# Shaping a nanobody against a lasso peptide biosynthesis B2 protein

The target is the lasso peptide biosynthesis B2 protein from Sphingopyxis sp. Its site is a largely hydrophobic surface of strands, bordered by helical residues and a loop.

Target sequence: MTRIGAWEVGRRRFEASLWLRFGGLSPTVERWRQLRARSVRRLGRGRLAASAGDVSDLARGYADARLYVPARRRCVPDSLAMIYSLWRRGHDAELYFGVRLEPFAAHCWVQSGDLLLSDPLDIVREFTPVFRL

Starting nanobody: QVQLQESGGGLVQAGGSLRLSCAASGSTSSILISGWYRQAPGKEREFVATIFSLGNTKYADSVKGRFTISRDNAKNTVYLQMNSLKPEDTAVYYCAVNPLSRFSGGGPFDYWGQGTQVTVSS

All structures and outcomes here come from computation, not measurement. Numbering is sequential along each chain, with no antibody scheme. Each step modifies the running best, initially the starting nanobody, which the model cannot place reliably on the target.

## p.Gly107Asn

What happens when a flexible glycine in the binder's CDR3 loop becomes polar asparagine? The ranking is about the same, and the substitution is not kept. Neither version docks convincingly, so contacts offer no explanation.

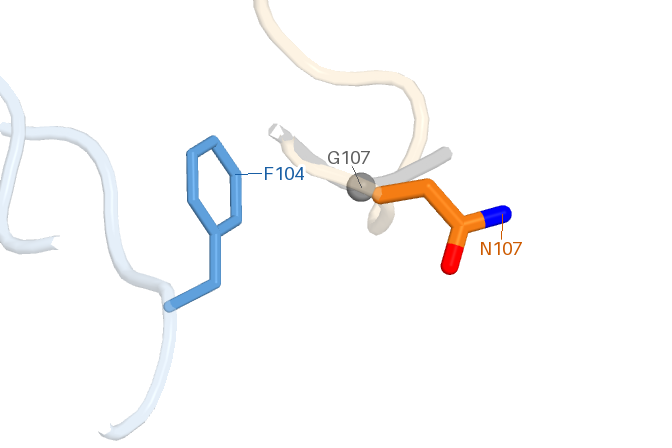
The p.Gly107Asn substitution, with the old residue in gray, the new in orange and target Phe104 in blue. Here and below, any dashes link polar atoms that lie close in one sampled model; the description keeps to bonds found in a majority of the models.

## p.Ser101Gly and p.Pro108Asp

Does loosening CDR3 and adding a negative charge help? The pair comes out roughly level with the start, which remains the running best. Placement is still uncertain.

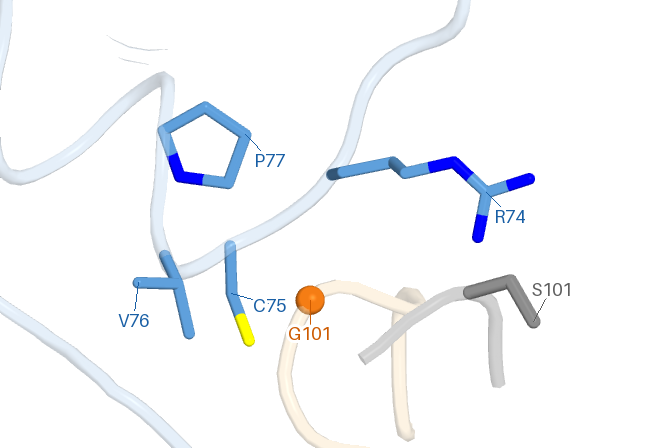
The p.Ser101Gly substitution with target Arg74, Cys75, Val76 and Pro77, the old binder overlaid on the new pose.

## p.Pro108Val

How does branched valine fare in place of this CDR3 proline? It ranks worse and is dropped. Proline's ring may usefully restrain the loop, though no dependable pose supports that inference.

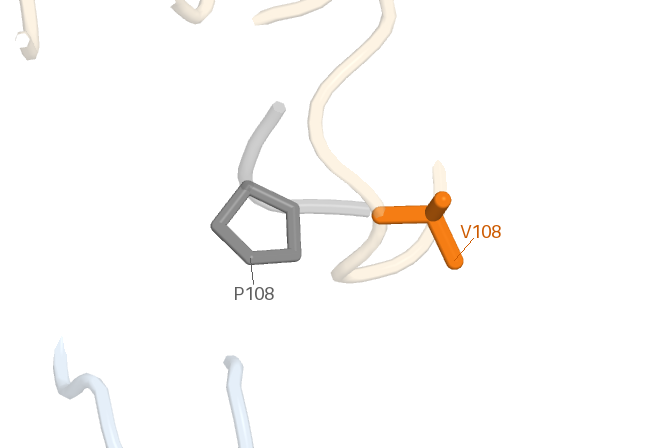
The p.Pro108Val substitution, the old binder overlaid on the new pose, with no target residue near enough to draw.

## p.Ser30Asp and p.Ser104Gly

What comes of replacing serines in CDR1 and CDR3 together? The result is a predicted gain and becomes the running best. The binder now has a credible pose, yet its Asp30 makes no lasting contact and its Gly104 only grazes target Ala106. Glycine may let CDR3 settle against the strands, but neither substitution can be credited alone.

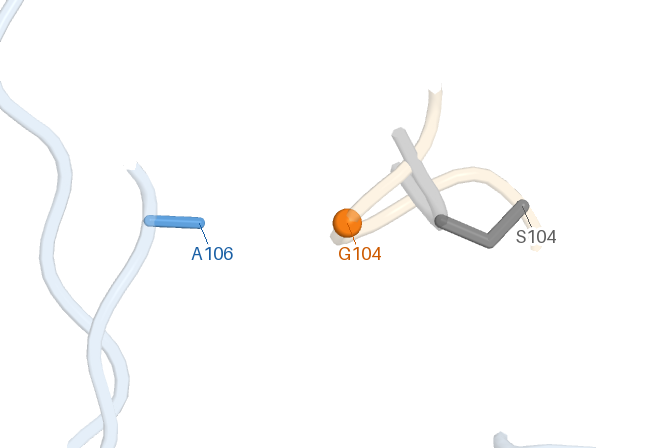
The p.Ser104Gly substitution beside target Ala106.

## p.Leu32Pro

Can proline stand in for leucine in CDR1? The variant is less likely to bind, by the model, and is set aside. Binder Leu32 rests against target Val130 and Phe131, whereas the proline version has no reliable placement. Proline probably sacrifices hydrophobic reach and may bend the loop.

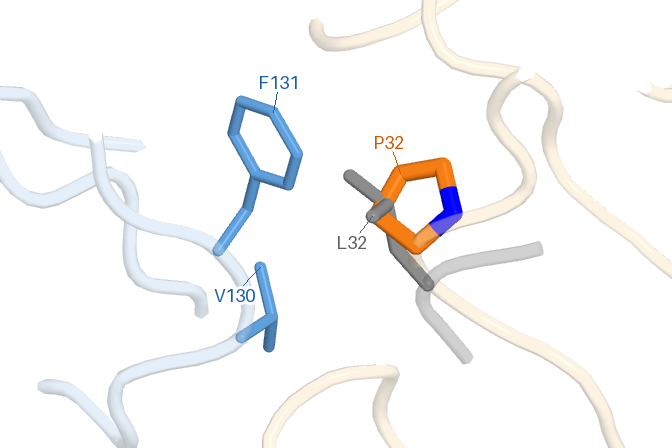
The p.Leu32Pro substitution with target Val130 and Phe131.

## p.Phe52Val and p.Leu100Gln

What if a CDR2 side chain shrinks while one in CDR3 turns polar? This is a predicted loss, so both are discarded. Binder Phe52 lies against target Val99, Leu101, Thr128 and Val130, and binder Leu100 against target Leu25, Val29, Phe97 and Phe131. The variant's pose is uncertain, plausibly because hydrophobic packing weakens at either position or both.

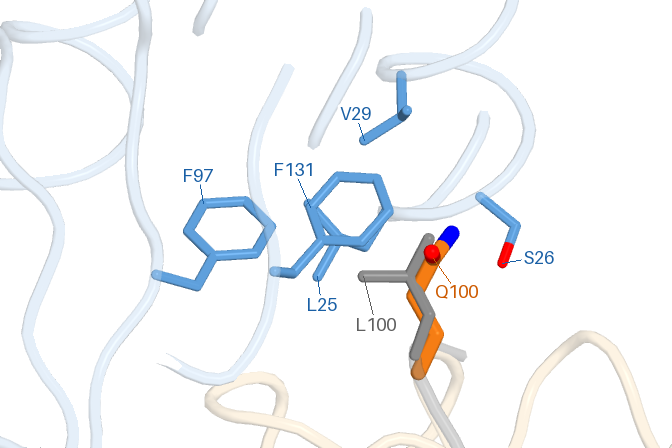
The p.Leu100Gln substitution, overlaid on the earlier pose, with target Leu25, Val29, Phe97 and Phe131.

## p.Leu54Tyr and p.Phe103Arg

How do tyrosine in CDR2 and arginine in CDR3 perform together? They are inferior by the score and are not retained. Binder Leu54 covers target Pro129, Val130 and Phe131, while binder Phe103 meets target Leu25, Phe97, Gly98 and Ala106. The variant no longer docks clearly. A charge in that nonpolar patch is a plausible cause, but tyrosine's share is unknown.

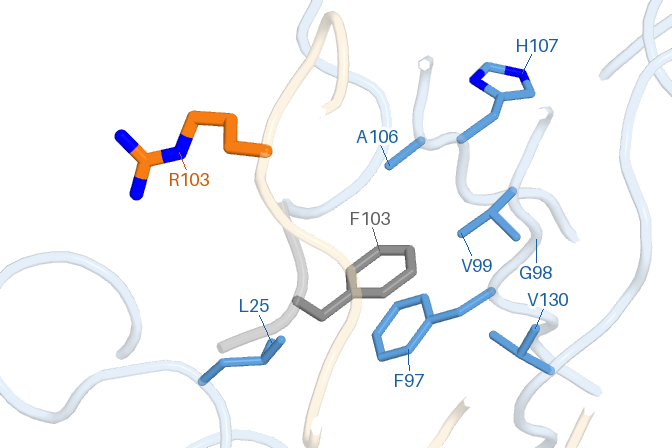
The p.Phe103Arg substitution, overlaid on the earlier pose, with target Leu25, Phe97, Gly98 and Ala106.

## p.Leu54Val

Does a smaller hydrophobic residue suit this CDR2 position? Valine ranks worse, so leucine stays. Packing against target Pro129, Val130 and Phe131 gives way to an unsettled pose, suggesting that valine is too short to span this stretch of strand.

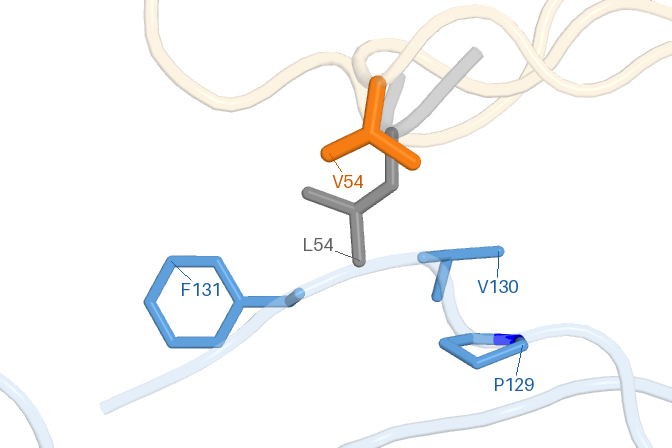
The p.Leu54Val substitution, overlaid on the earlier pose, with target Pro129, Val130 and Phe131.

## p.Phe103Met

What follows when flexible methionine replaces this CDR3 ring? Predicted binding is essentially unchanged, and phenylalanine stays. Binder Met103 leans on target Val99 instead of Leu25, Phe97, Gly98 and Ala106. Binder Leu54 also loses target Phe131, and binder Leu100 loses target Phe97. These lost contacts do not explain the tie, though remaining hydrophobic may help.

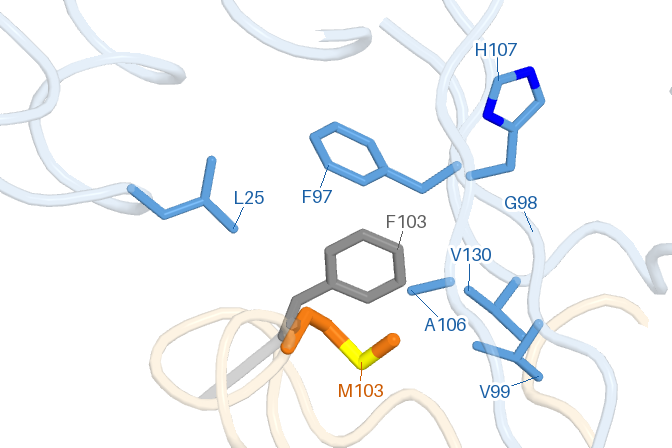
The p.Phe103Met substitution with target Leu25, Phe97, Val99 and Ala106.

## p.Leu100Phe

Does an aromatic ring at this CDR3 position change matters? It ranks about equally and is not adopted. Binder Phe100 keeps leucine's contacts with target Leu25, Val29, Phe97 and Phe131 and adds Ser26. There appears to be room for extra bulk, but little reward.

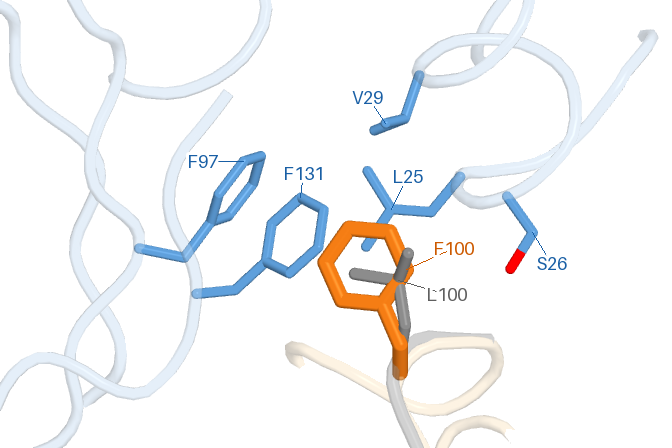
The p.Leu100Phe substitution with target Leu25, Ser26, Val29, Phe97 and Phe131.

## p.Pro108Ile

How does isoleucine compare with proline in CDR3? By the model, this variant is less likely to bind, so proline remains. Binder Pro108 nestles against target loop residues Leu101 and Phe104, and with isoleucine the placement becomes doubtful. Since valine also ranks worse, proline's shape may matter more than hydrophobicity. The earlier tie with aspartate says little, as it involves a second substitution and no dependable pose.

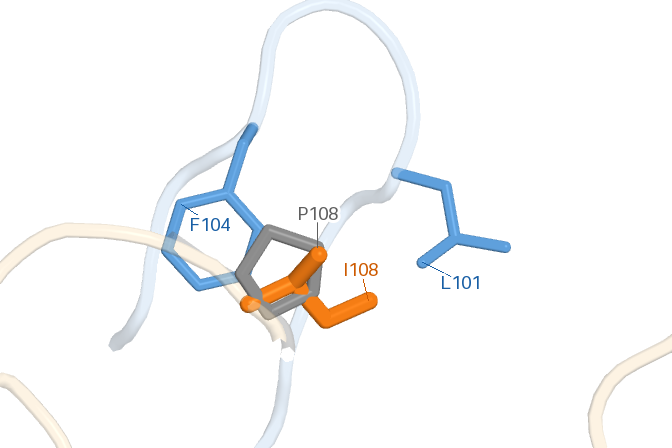
The p.Pro108Ile substitution with target Leu101 and Phe104.

## p.Leu100Arg and p.Ser101Arg

What do neighboring arginines do in CDR3? They bring neither a predicted gain nor a loss, and the running best stands. Binder Arg100 keeps target Leu25, gives up Val29, Phe97 and Phe131, and both packs against and hydrogen-bonds to Ser26. Binder Ser101 brushes target Ser26, whereas Arg101 has no stable partner. Binder Leu32 also loses target Phe131, and binder Phe103 loses target Leu25. The new hydrogen bond may offset the lost packing.

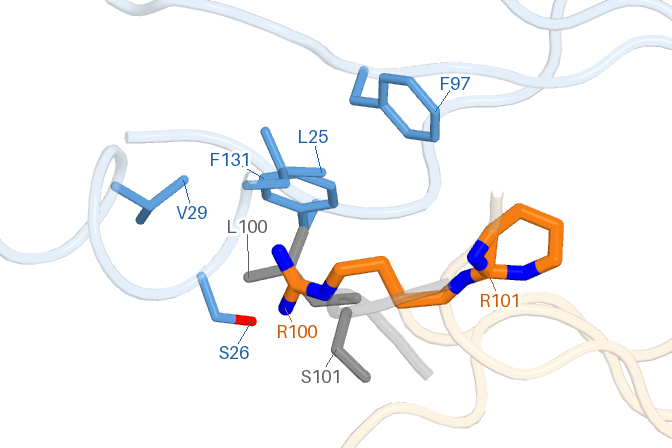
The p.Leu100Arg and p.Ser101Arg substitutions with target Leu25, Ser26, Val29, Phe97 and Phe131.

## p.Asn56Arg

What does a longer, charged side chain do in CDR2? It is superior by the score and joins the running best. Binder Asn56 and Arg56 both lie against target Thr128, so the contacts leave the improvement unexplained. Arginine's reach or charge may contribute.

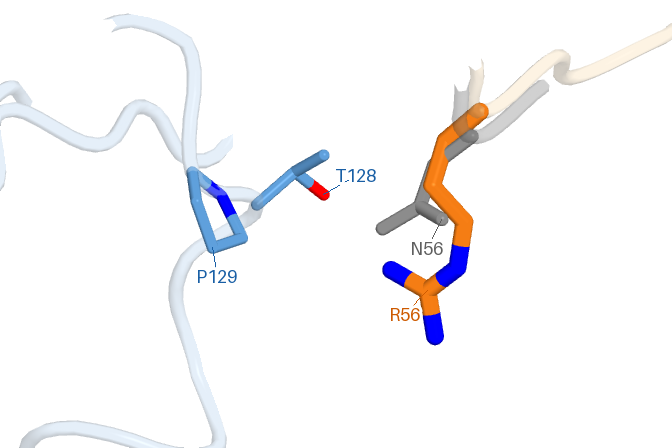
The p.Asn56Arg substitution with target Thr128 and Pro129.

## p.Phe103Ser

Can small, polar serine serve at this CDR3 position? It brings a predicted loss and is left behind. In the running best, binder Phe103 contacts target Leu25, Phe97, Gly98, Val99 and Ala106. With serine, the binder adopts a different pose in which this residue merely skims target His107. Given methionine's tie, a large nonpolar side chain seems to anchor the loop.

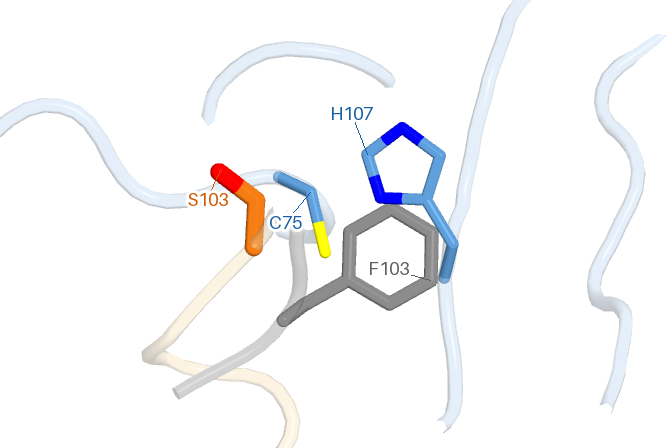
The p.Phe103Ser substitution with target Cys75 and His107, the old binder overlaid on the new pose.

## p.Leu32Trp and p.Ser53Thr

What happens when CDR1 and CDR2 both gain bulk? The variant ranks far worse, and neither substitution is kept. Binder Leu32 sits against target Val130 and Phe131, and binder Ser53 hydrogen-bonds to the backbone of that same valine. Afterward, no trustworthy pose remains. Tryptophan may crowd the strand, or threonine's methyl group may disturb the bond; the effects cannot be separated.

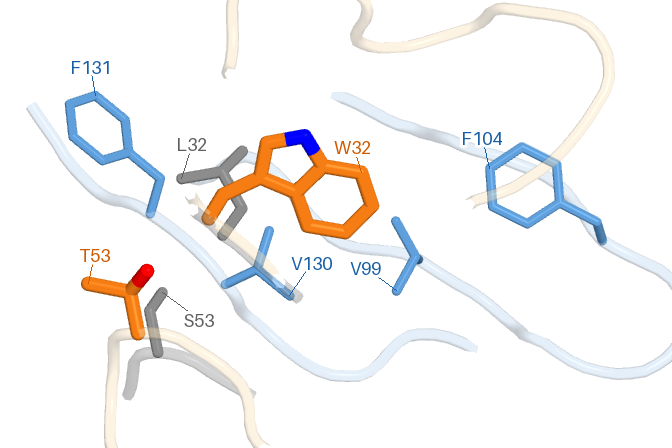
The p.Leu32Trp and p.Ser53Thr substitutions with target Val99, Phe104, Val130 and Phe131.

## p.Leu54Phe

How does phenylalanine compare with leucine in CDR2? The variant is more likely to bind, by the model, and becomes the running best. Binder Phe54 retains the contacts with target Pro129, Val130 and Phe131, while binder Arg56 gains a hydrogen bond to target Thr128. A broad ring may cover this strand more fully, consistent with valine's poorer showing. The earlier loss with tyrosine could reflect its hydroxyl or the accompanying p.Phe103Arg.

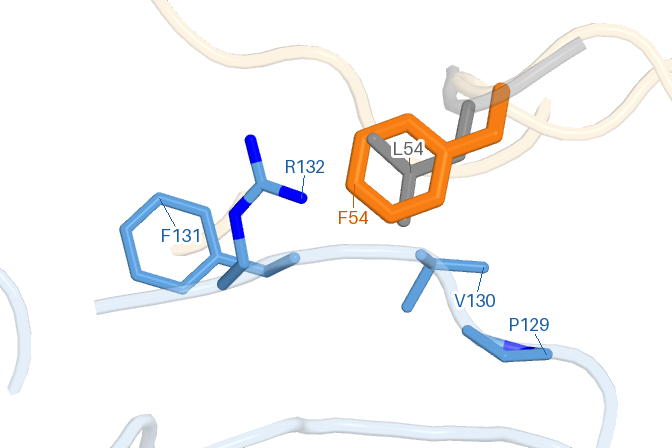
The p.Leu54Phe substitution with target Pro129, Val130, Phe131 and Arg132.

## The design with p.Ser30Asp, p.Leu54Phe, p.Asn56Arg and p.Ser104Gly

The overall best design carries these four substitutions. It ranks far better than the start, and its predicted interface is moderately confident.

Final nanobody: QVQLQESGGGLVQAGGSLRLSCAASGSTSDILISGWYRQAPGKEREFVATIFSFGRTKYADSVKGRFTISRDNAKNTVYLQMNSLKPEDTAVYYCAVNPLSRFGGGGPFDYWGQGTQVTVSS

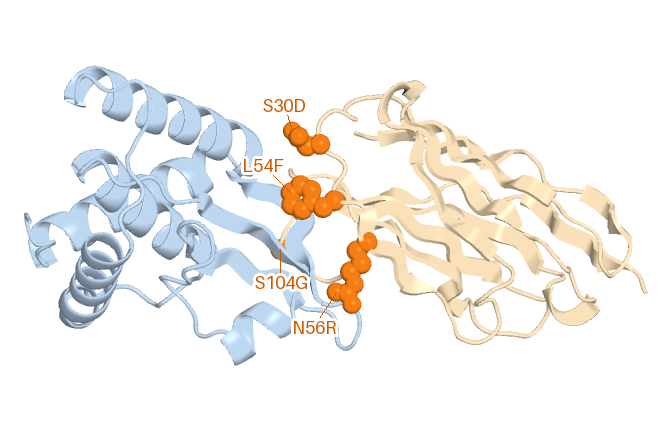
The whole complex, with the target pale blue, the binder pale orange and side chains that differ from the start as orange spheres.

## What this target wants from a binder

The predictions favor hydrophobic cover along the target strand from Thr128 to Phe131, supplied by binder Leu32 and the rings of Phe52 and Phe54. Small, polar Ser53 and long Arg56 on the binder add hydrogen bonds to target Val130 and Thr128, respectively. Binder Thr50 and Phe52 also meet target Leu101.

In CDR3, they favor a large nonpolar residue at 103, facing target Phe97 and Val99, and proline at 108, against target Leu101 and Phe104. Binder position 100 is more permissive, accepting leucine, phenylalanine or, alongside Arg101, arginine. Binder Asp30 and Gly104 are favored as a pair despite little direct contact.

The predictions argue against proline at binder position 32, valine at 54, serine at 103, and valine or isoleucine at 108. They also disfavor p.Phe52Val with p.Leu100Gln, p.Leu54Tyr with p.Phe103Arg, and especially p.Leu32Trp with p.Ser53Thr.